Engineer: The target is a VOC domain-containing protein from [Clostridium] aminophilum, with this sequence: MKIIAFYPQIISKDAYSAIKLFEALGFQQFQDKNGSEAFAFYAIRMKDSNGFYVDVVEAERIPGNRDCTAIRMNTDDFDEAYQYLIGKGFLETRDFILNTPPCGKYAFLVSPSGFLIDLCQV

The starting nanobody, numbered sequentially along its chain, is: QVQLVESGGGLVQAGGTLKLSCAASGSIFSKSKVAWYRQAPGKQRELVASITVTGGTDYADSVKGRFTISKDNAENTLYLRMNSLKPEDTAVYYCKASLFTSGLAYFYWGQGTQVTVSS

A model of the two together, with the target as the first chain:
């Protein structure tokens, strides 16, 4: 397996406000035409002039009803990455309801210590 | 270029009813999350009601049971029926559409319609 994308991700019930904040910080919405169409359905990728990325995902339901952060992790082999992370003690959660459902294989995985990975097949 | 135009605002006595409309210049409401927001003088704009792309509705606690959001995709129109109006509902009401496609977000706002509720 290879990690193809690795960015901070904001999960919010109010993507508009989050996107506007990052625009004020110098980010712009970015569309990667070479391989991003499959996972672009549920994440708005933003890029600044220094080459830093942040993804914004709009959700209908978020655990604890507060914006949260995740690690966006795209892989060329979802099943291998998923089994590896499960073997390290990660647990899948289905507590998020997204306004735009993801395409392909994906999972929200919580580490043993509580941080969140959004794992997606590309 | 999509434009949103609100109508149906006005002056009404407390306890009254109004129905707001928002017409879109393009056929976008079937593909968008749509919402009504309001802004009272000196306050931040707040969400009133929304409809997701899949049809799920949500309401601010202050309007639950009094307001009803609906849309007509064939007429490309969003509605807000407001019953049992209170003076604290006085605000400019804005229509919003959020279109997420191909990894981009497009946000469209109307210019607003004034609702004034007298005691």
């Amino acid at each position: 397996m290879k990690i193809i994308a690795f960015y901070p991700q904001i999960i919010s019930k109010d993507a508009y406000s989050a996107i506007k904040l990052f625009e004020a910080l110098g980010f712009q919405q970015f569309q990667d035409k070479n391989g991003s169409e499959a996972f672009a359905f549920y994440a708005i990728r933003m890029k600044d002039s220094n080459g830093f990325y942040v993804d914004v995902v709009e959700a209908e339901r978020i655990p604890g009803n507060r914006d949260c952060t995740a690690i966006r992790m795209n892989t060329d082999d979802f099943d291998e990455a998923y089994q590896y992370l499960i073997g390290k003690g990660f647990l899948e959660t289905r507590d998020f309801i997204l306004n735009t459902p993801p395409c392909g294989k994906y999972a929200f995985l919580v580490s043993p210590s509580g941080f969140l990975i959004d794992l997606c097949q590309v | 270029q999509v434009q949103l135009v609100e109508s149906g605002g006005g002056l009404v006595q407390a306890g009254g009813t109004l129905k707001l409309s928002c017409a879109a210049s393009g056929s976008i409401f079937s593909k968008s999350k749509v919402a009504w927001y309001r802004q009272a003088p000196g306050k931040q704009r707040e969400l009133v009601a929304s409809i997701t792309v899949t049809g799920g509705t949500d309401y601010a606690d202050s309007v639950k049971g009094r307001f009803t959001i609906s849309k007509d995709n064939a007429e490309n129109t969003l509605y807000l029926r407001m019953n049992s109006l209170k003076p604290e509902d006085t605000a400019v009401y804005y229509c919003k559409a959020s279109l997420f496609t191909s990894g981009l977000a497009y946000f469209y706002w109307g210019q607003g319609t004034q609702v004034t509720v007298s005691s």

Analyst: Every structure and outcome here reflects a computed view of the interface rather than a laboratory measurement.

Engineer: Does K33A in the binder give the target a stronger partner than the starting design?

Analyst: No, a far weaker one is predicted. Binder K33, in CDR1, forms a salt bridge with E58 on a target strand. Alanine has neither the charge nor the reach for that pairing, and the variant cannot be placed reliably on the target. The starting design remains the running best.

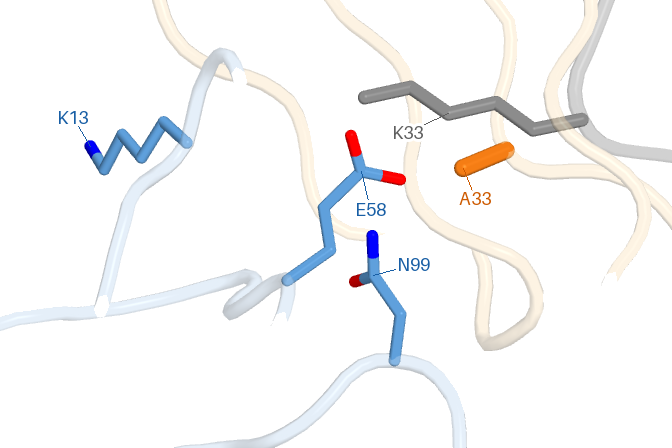
K33A is shown with target K13, E58 and N99, with the old side chain in gray, the new one in orange and target residues in blue. The close-ups each come from a single predicted structure, whose polar contacts are dashed; the discussion ignores those that don't recur across predictions.

Engineer: Should I expect G103N to boost binding?

Analyst: No, expect a steep decline. Binder G103, in CDR3, makes a backbone-to-backbone hydrogen bond with target A40, while the asparagine variant has no dependable binding geometry. Glycine fits tight spaces and allows unusual backbone angles, and the loop may need either property. G103 stays.

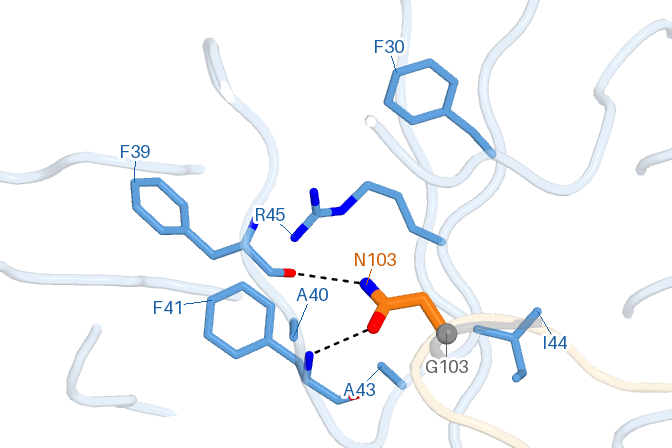
G103N is shown with target residues including F39, A40 and A43.

Engineer: Does K33E undermine what the running best already does well?

Analyst: Yes, severely, in the prediction. The swap puts a negative charge where the binder's lysine pairs with negatively charged target E58. Repulsion is a reasonable inference, but the variant's position is too uncertain to read new contacts from. The swap is dropped.

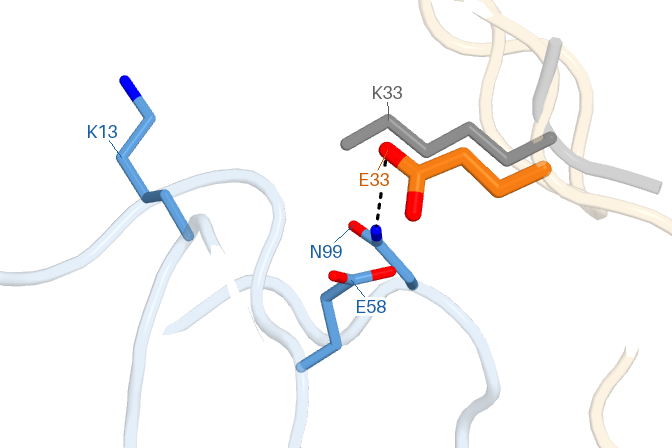
K33E is shown with target K13, E58 and N99.

Engineer: With G103L in the binder, what outcome would you anticipate?

Analyst: A large decline in predicted binding. No trustworthy arrangement emerges, so the fate of the backbone bond to target A40 is unknown. Hydrophobic leucine fares like polar asparagine, which points to size or backbone shape more than polarity. Glycine is kept.

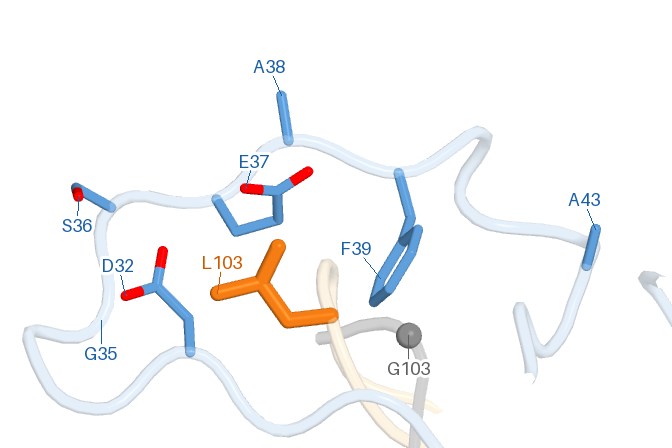
G103L is shown with target residues including D32, F39 and A43.

Engineer: Could K33D make the binder a stronger partner?

Analyst: No, it is modelled as a much weaker one, again without a reliable placement. Aspartate is short and acidic, so it cannot replace lysine's salt bridge to target E58. Since neutral alanine also does badly, losing the lysine may be explanation enough, even without repulsion. K33 stays.

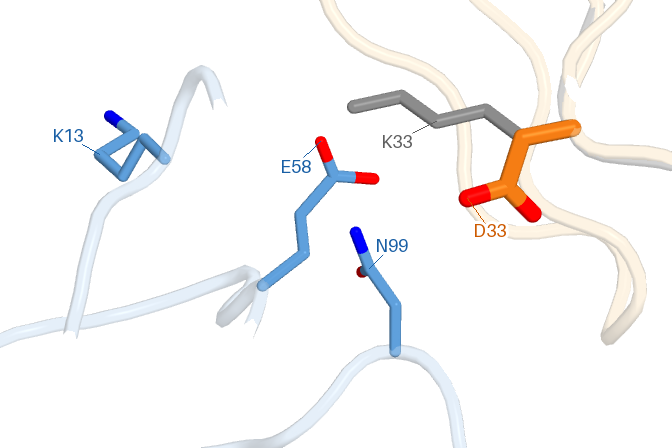
K33D is laid onto the earlier design's pose, beside target K13, E58 and N99.

Engineer: Is T52F likely to boost binding?

Analyst: Yes, a large boost is predicted. Binder T52, in CDR2, lies against target loop residue E60 and hydrogen-bonds to it. Phenylalanine gives up that bond but rests against both E60 and target N99. Elsewhere, binder Y37 gains a hydrogen bond to target D14, binder V53 gains a backbone hydrogen bond to N99, and binder K33 settles against target E58. The bond between binder G103 and target A40 disappears.

A broad ring can cover the carbon portions of polar side chains, and here it may help seat the whole binder better. T52F joins the running best.

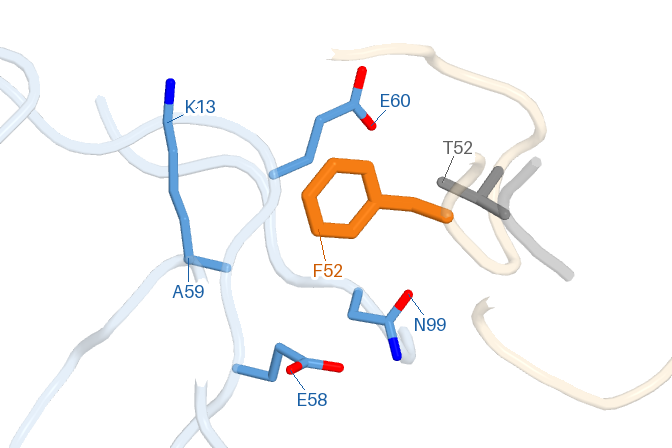
T52F is shown with target K13, E58, A59, E60 and N99.

Engineer: Does G56S undercut this running best?

Analyst: Yes, predicted binding weakens. Binder G56, in CDR2, only grazes target E60, and serine does the same. The contacts don't explain the decline, though the loop may prefer glycine's backbone freedom. G56 stays.

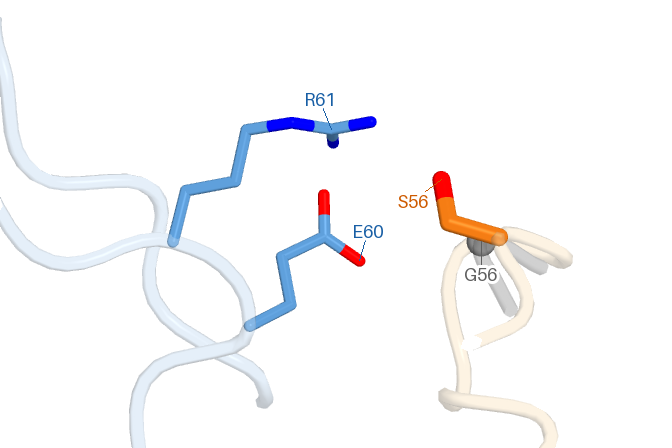
G56S is shown with target E60 and R61.

Engineer: What would you anticipate from G56L?

Analyst: A decline in computed binding. Leucine turns the glancing contact with target E60 into real packing, and binder T54 also closes against E60, but binder V53 stops packing against target N99. That may be a poor trade, although serine loses without it, so giving up glycine could be the shared cost. The swap is not kept.

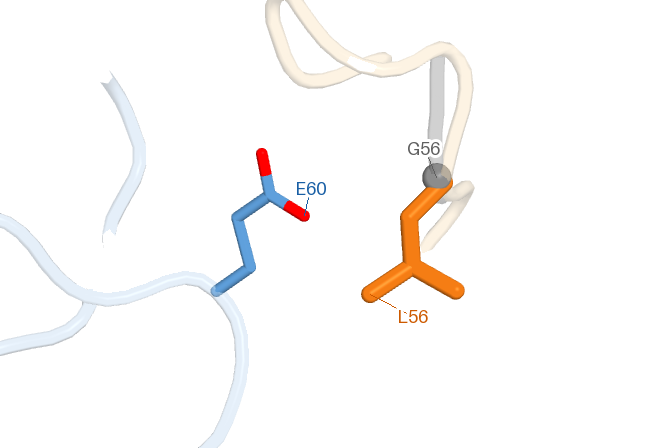
G56L is shown with target E60.

Engineer: Does K96Y give the target a stronger partner than the running best?

Analyst: Yes, a stronger partner is predicted. Binder K96, in CDR3, lies against Y16 on a target helix. Tyrosine keeps that contact, and binder F107 gains packing against target K20 on the same helix. An aromatic ring plausibly offers Y16 a broader, firmer surface than a flexible lysine does. The running best now carries T52F/K96Y.

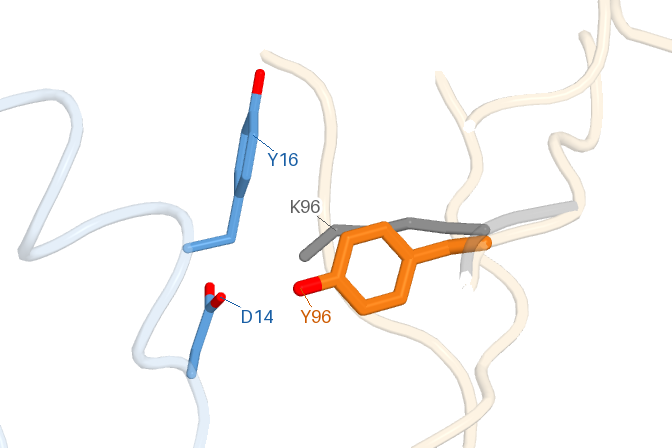
K96Y is shown with target D14 and Y16.

Engineer: Should I expect a boost from F52Y?

Analyst: No, expect about the same binding. In the running best, binder F52 contacts target A59, E60 and N99, and tyrosine holds on to E60 and N99. Binder K33 and F107 lose their packing against target E58 and K20 respectively, and binder Y37 loses its hydrogen bond to target D14. These losses cost little here, suggesting that the ring matters more. With no gain from the hydroxyl, F52 stays.

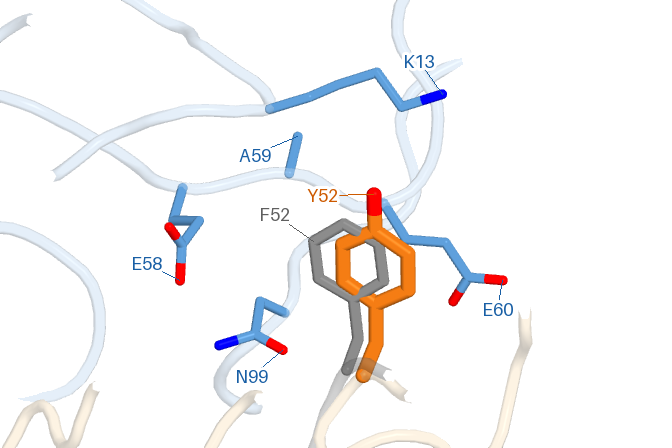
F52Y is shown with target K13, E58, A59, E60 and N99.

Engineer: Does G103E undermine the binder's hold on the target?

Analyst: Yes, the modelled hold is far weaker. Binder G103 now sits lightly against target Q29, F39, A43, I44 and R45. Glutamate packs against target Q31 and hydrogen-bonds to it, but binder S102 loses its backbone bond to Q31, and binder F107 loses its packing with target K20. The new side chain seems to make its contact at the expense of the loop's fit, and it is dropped.

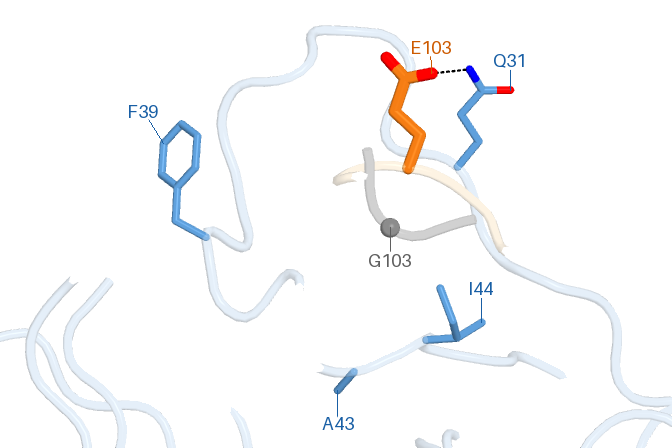
G103E is shown with target Q31, F39, A43 and I44.

Engineer: What outcome would you anticipate for G103L, now on top of T52F/K96Y?

Analyst: A large predicted decline, as in the earlier round. In place of glycine's spread of light contacts, leucine merely brushes target F30 and F39. Binder S102 again loses its bond to target Q31, and binder F107 its packing with target K20. Despite those aromatic neighbors, leucine apparently finds no pocket to fill. G103 stays.

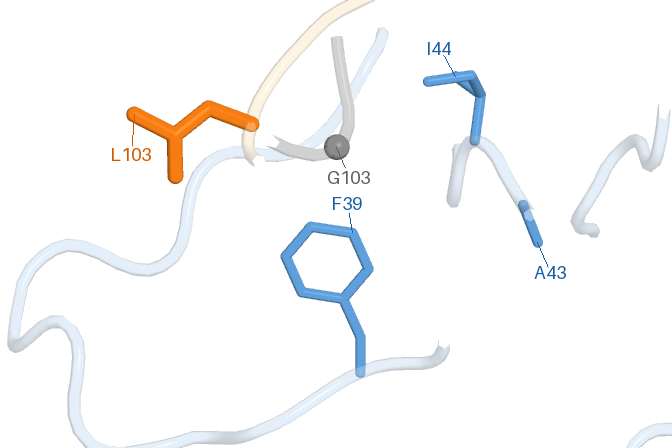
G103L is shown with target F39, A43 and I44.

Engineer: Would G56R make a stronger partner for the target?

Analyst: No, a far weaker one, by prediction. Arginine lies against target E60, which glycine scarcely reaches, but forms no salt bridge, and binder F107 loses its packing with target K20. The target's neighboring R61 might make a positive charge unwelcome, adding to the cost of replacing glycine. The running best is unchanged.

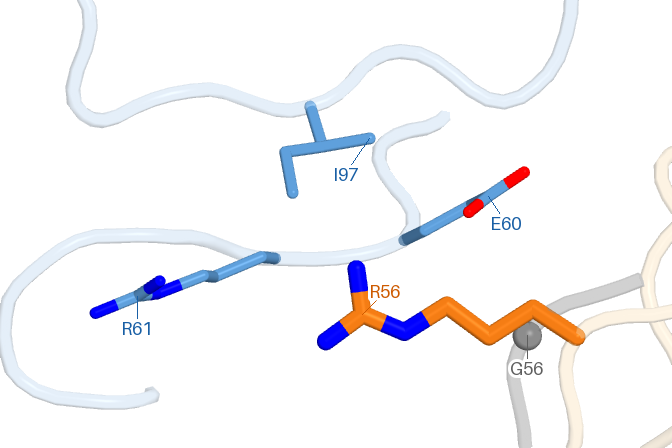
G56R is shown with target E60, R61 and I97.

Engineer: Should L104I boost binding?

Analyst: No, expect essentially no change. Binder L104, in CDR3, rests against target loop residue Q31, and isoleucine does likewise. The two are hydrophobic and equal in size, and this contact seems indifferent to where the side chain branches. L104 is retained.

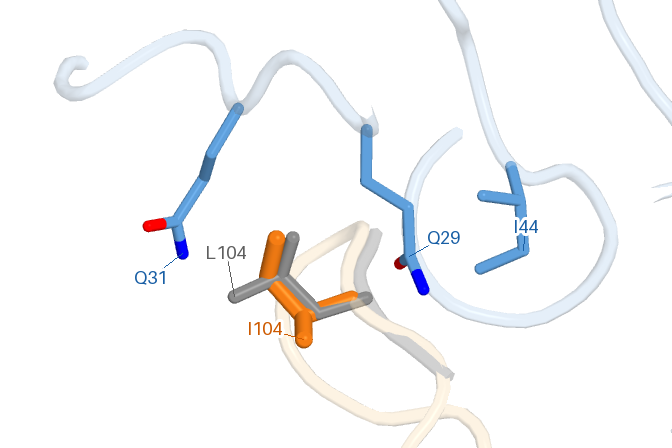
L104I is shown with target Q29, Q31 and I44.

Engineer: Does G56W undermine what the running best does well?

Analyst: Yes, it lowers predicted binding. Where glycine only skims target E60, tryptophan packs against both E60 and R61. Binder T54 also gains packing with E60, while binder F107 loses it with target K20. Small, aliphatic, charged and aromatic replacements all fall short, which suggests that CDR2 needs glycine's flexibility more than added contact. G56 stays.

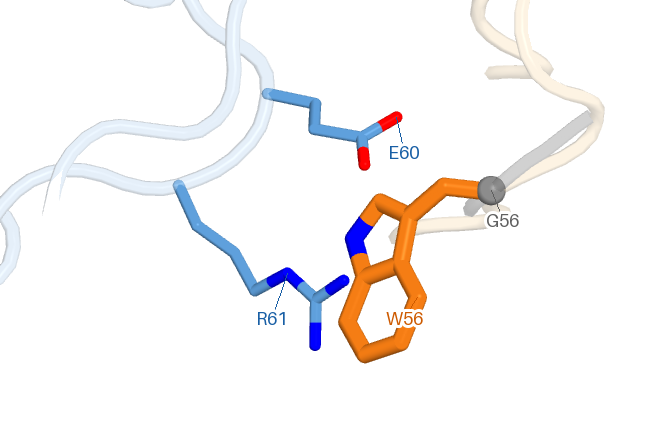
G56W is shown with target E60 and R61.

Engineer: If the binder carries F52K, what do you anticipate?

Analyst: A sharp decline in modelled binding. Lysine keeps the packing with target E60 but not with A59 or N99, and gains no salt bridge. Binder K33 loses both its salt bridge and its packing with target E58, and binder Y37 loses its bond to target D14. Like threonine, lysine lacks the ring this site seems to favor, and its charge may also disturb K33. F52 is kept.

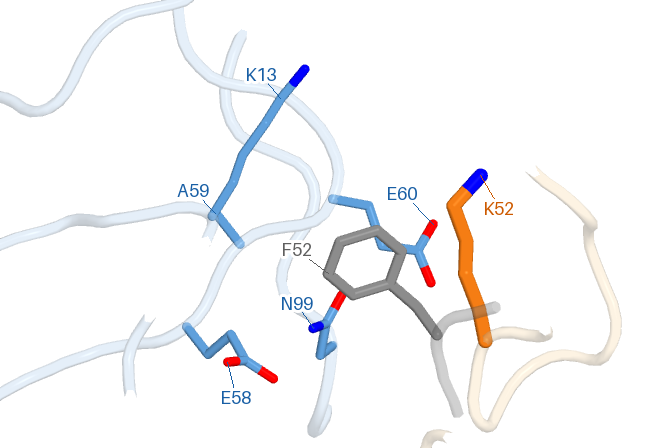
F52K is shown with target K13, E58, A59, E60 and N99.

Engineer: Does G103S offer the target a stronger partner?

Analyst: No, a weaker one is expected. Like glycine, serine makes only faint contacts, here with target Q29 through D32 and A43 through R45. Yet binder S102 loses its backbone bond to target Q31, and binder F107 its packing with target K20. The penalty is milder than for larger replacements, consistent with a tight space where even a small side chain disturbs the loop. Glycine stays.

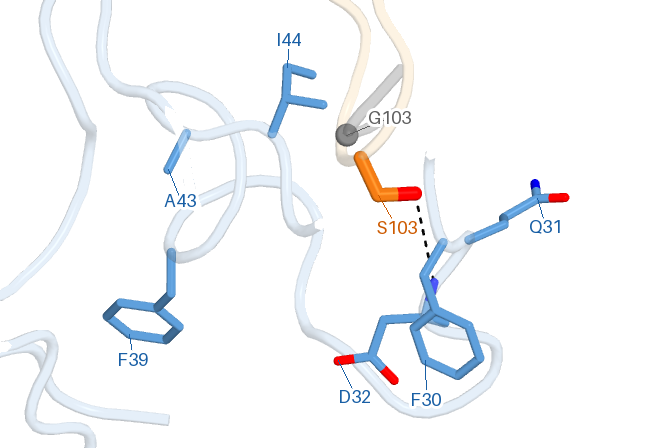
G103S is shown with target F30, Q31, D32, F39, A43 and I44.

Engineer: Which design comes out best overall?

Analyst: The one carrying T52F/K96Y, which is predicted to bind far better than the start and has a confidently modelled interface. Its sequence is: QVQLVESGGGLVQAGGTLKLSCAASGSIFSKSKVAWYRQAPGKQRELVASIFVTGGTDYADSVKGRFTISKDNAENTLYLRMNSLKPEDTAVYYCYASLFTSGLAYFYWGQGTQVTVSS

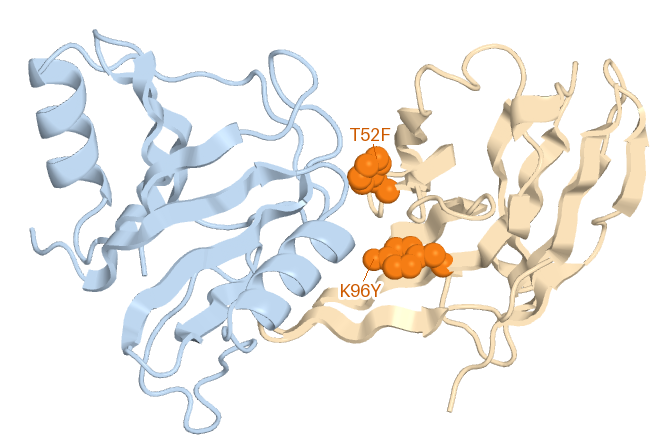
The whole complex is shown with the target in pale blue, the binder in pale orange and the side chains changed by T52F/K96Y as orange spheres.

Engineer: What does this target want from a binder?

Analyst: The predictions favor lysine at binder position 33, pairing with target E58, and an aromatic ring at 52 against target E60 and N99, where phenylalanine and tyrosine do about equally well. They also favor tyrosine over lysine at 96, which joins binder F107 and W109 in an aromatic group around target Y16. At 104, either leucine or isoleucine serves against target Q31.

Other modelled contacts support the interface, though no swap tests them directly. Binder F100 lies against target I44 and E58, and binder S102 and A105 make backbone hydrogen bonds to target Q31 and Q29. Binder Y37, V53 and T54 hydrogen-bond to target D14, N99 and E60 respectively, and binder D58 forms a salt bridge with target K13.

The predictions argue against alanine or an acidic residue at binder position 33, and against lysine at 52 or arginine at 56, even with acidic target E60 so close. They favor keeping glycine at both 56 and 103, where every replacement tried weakens predicted binding, including those that add contacts.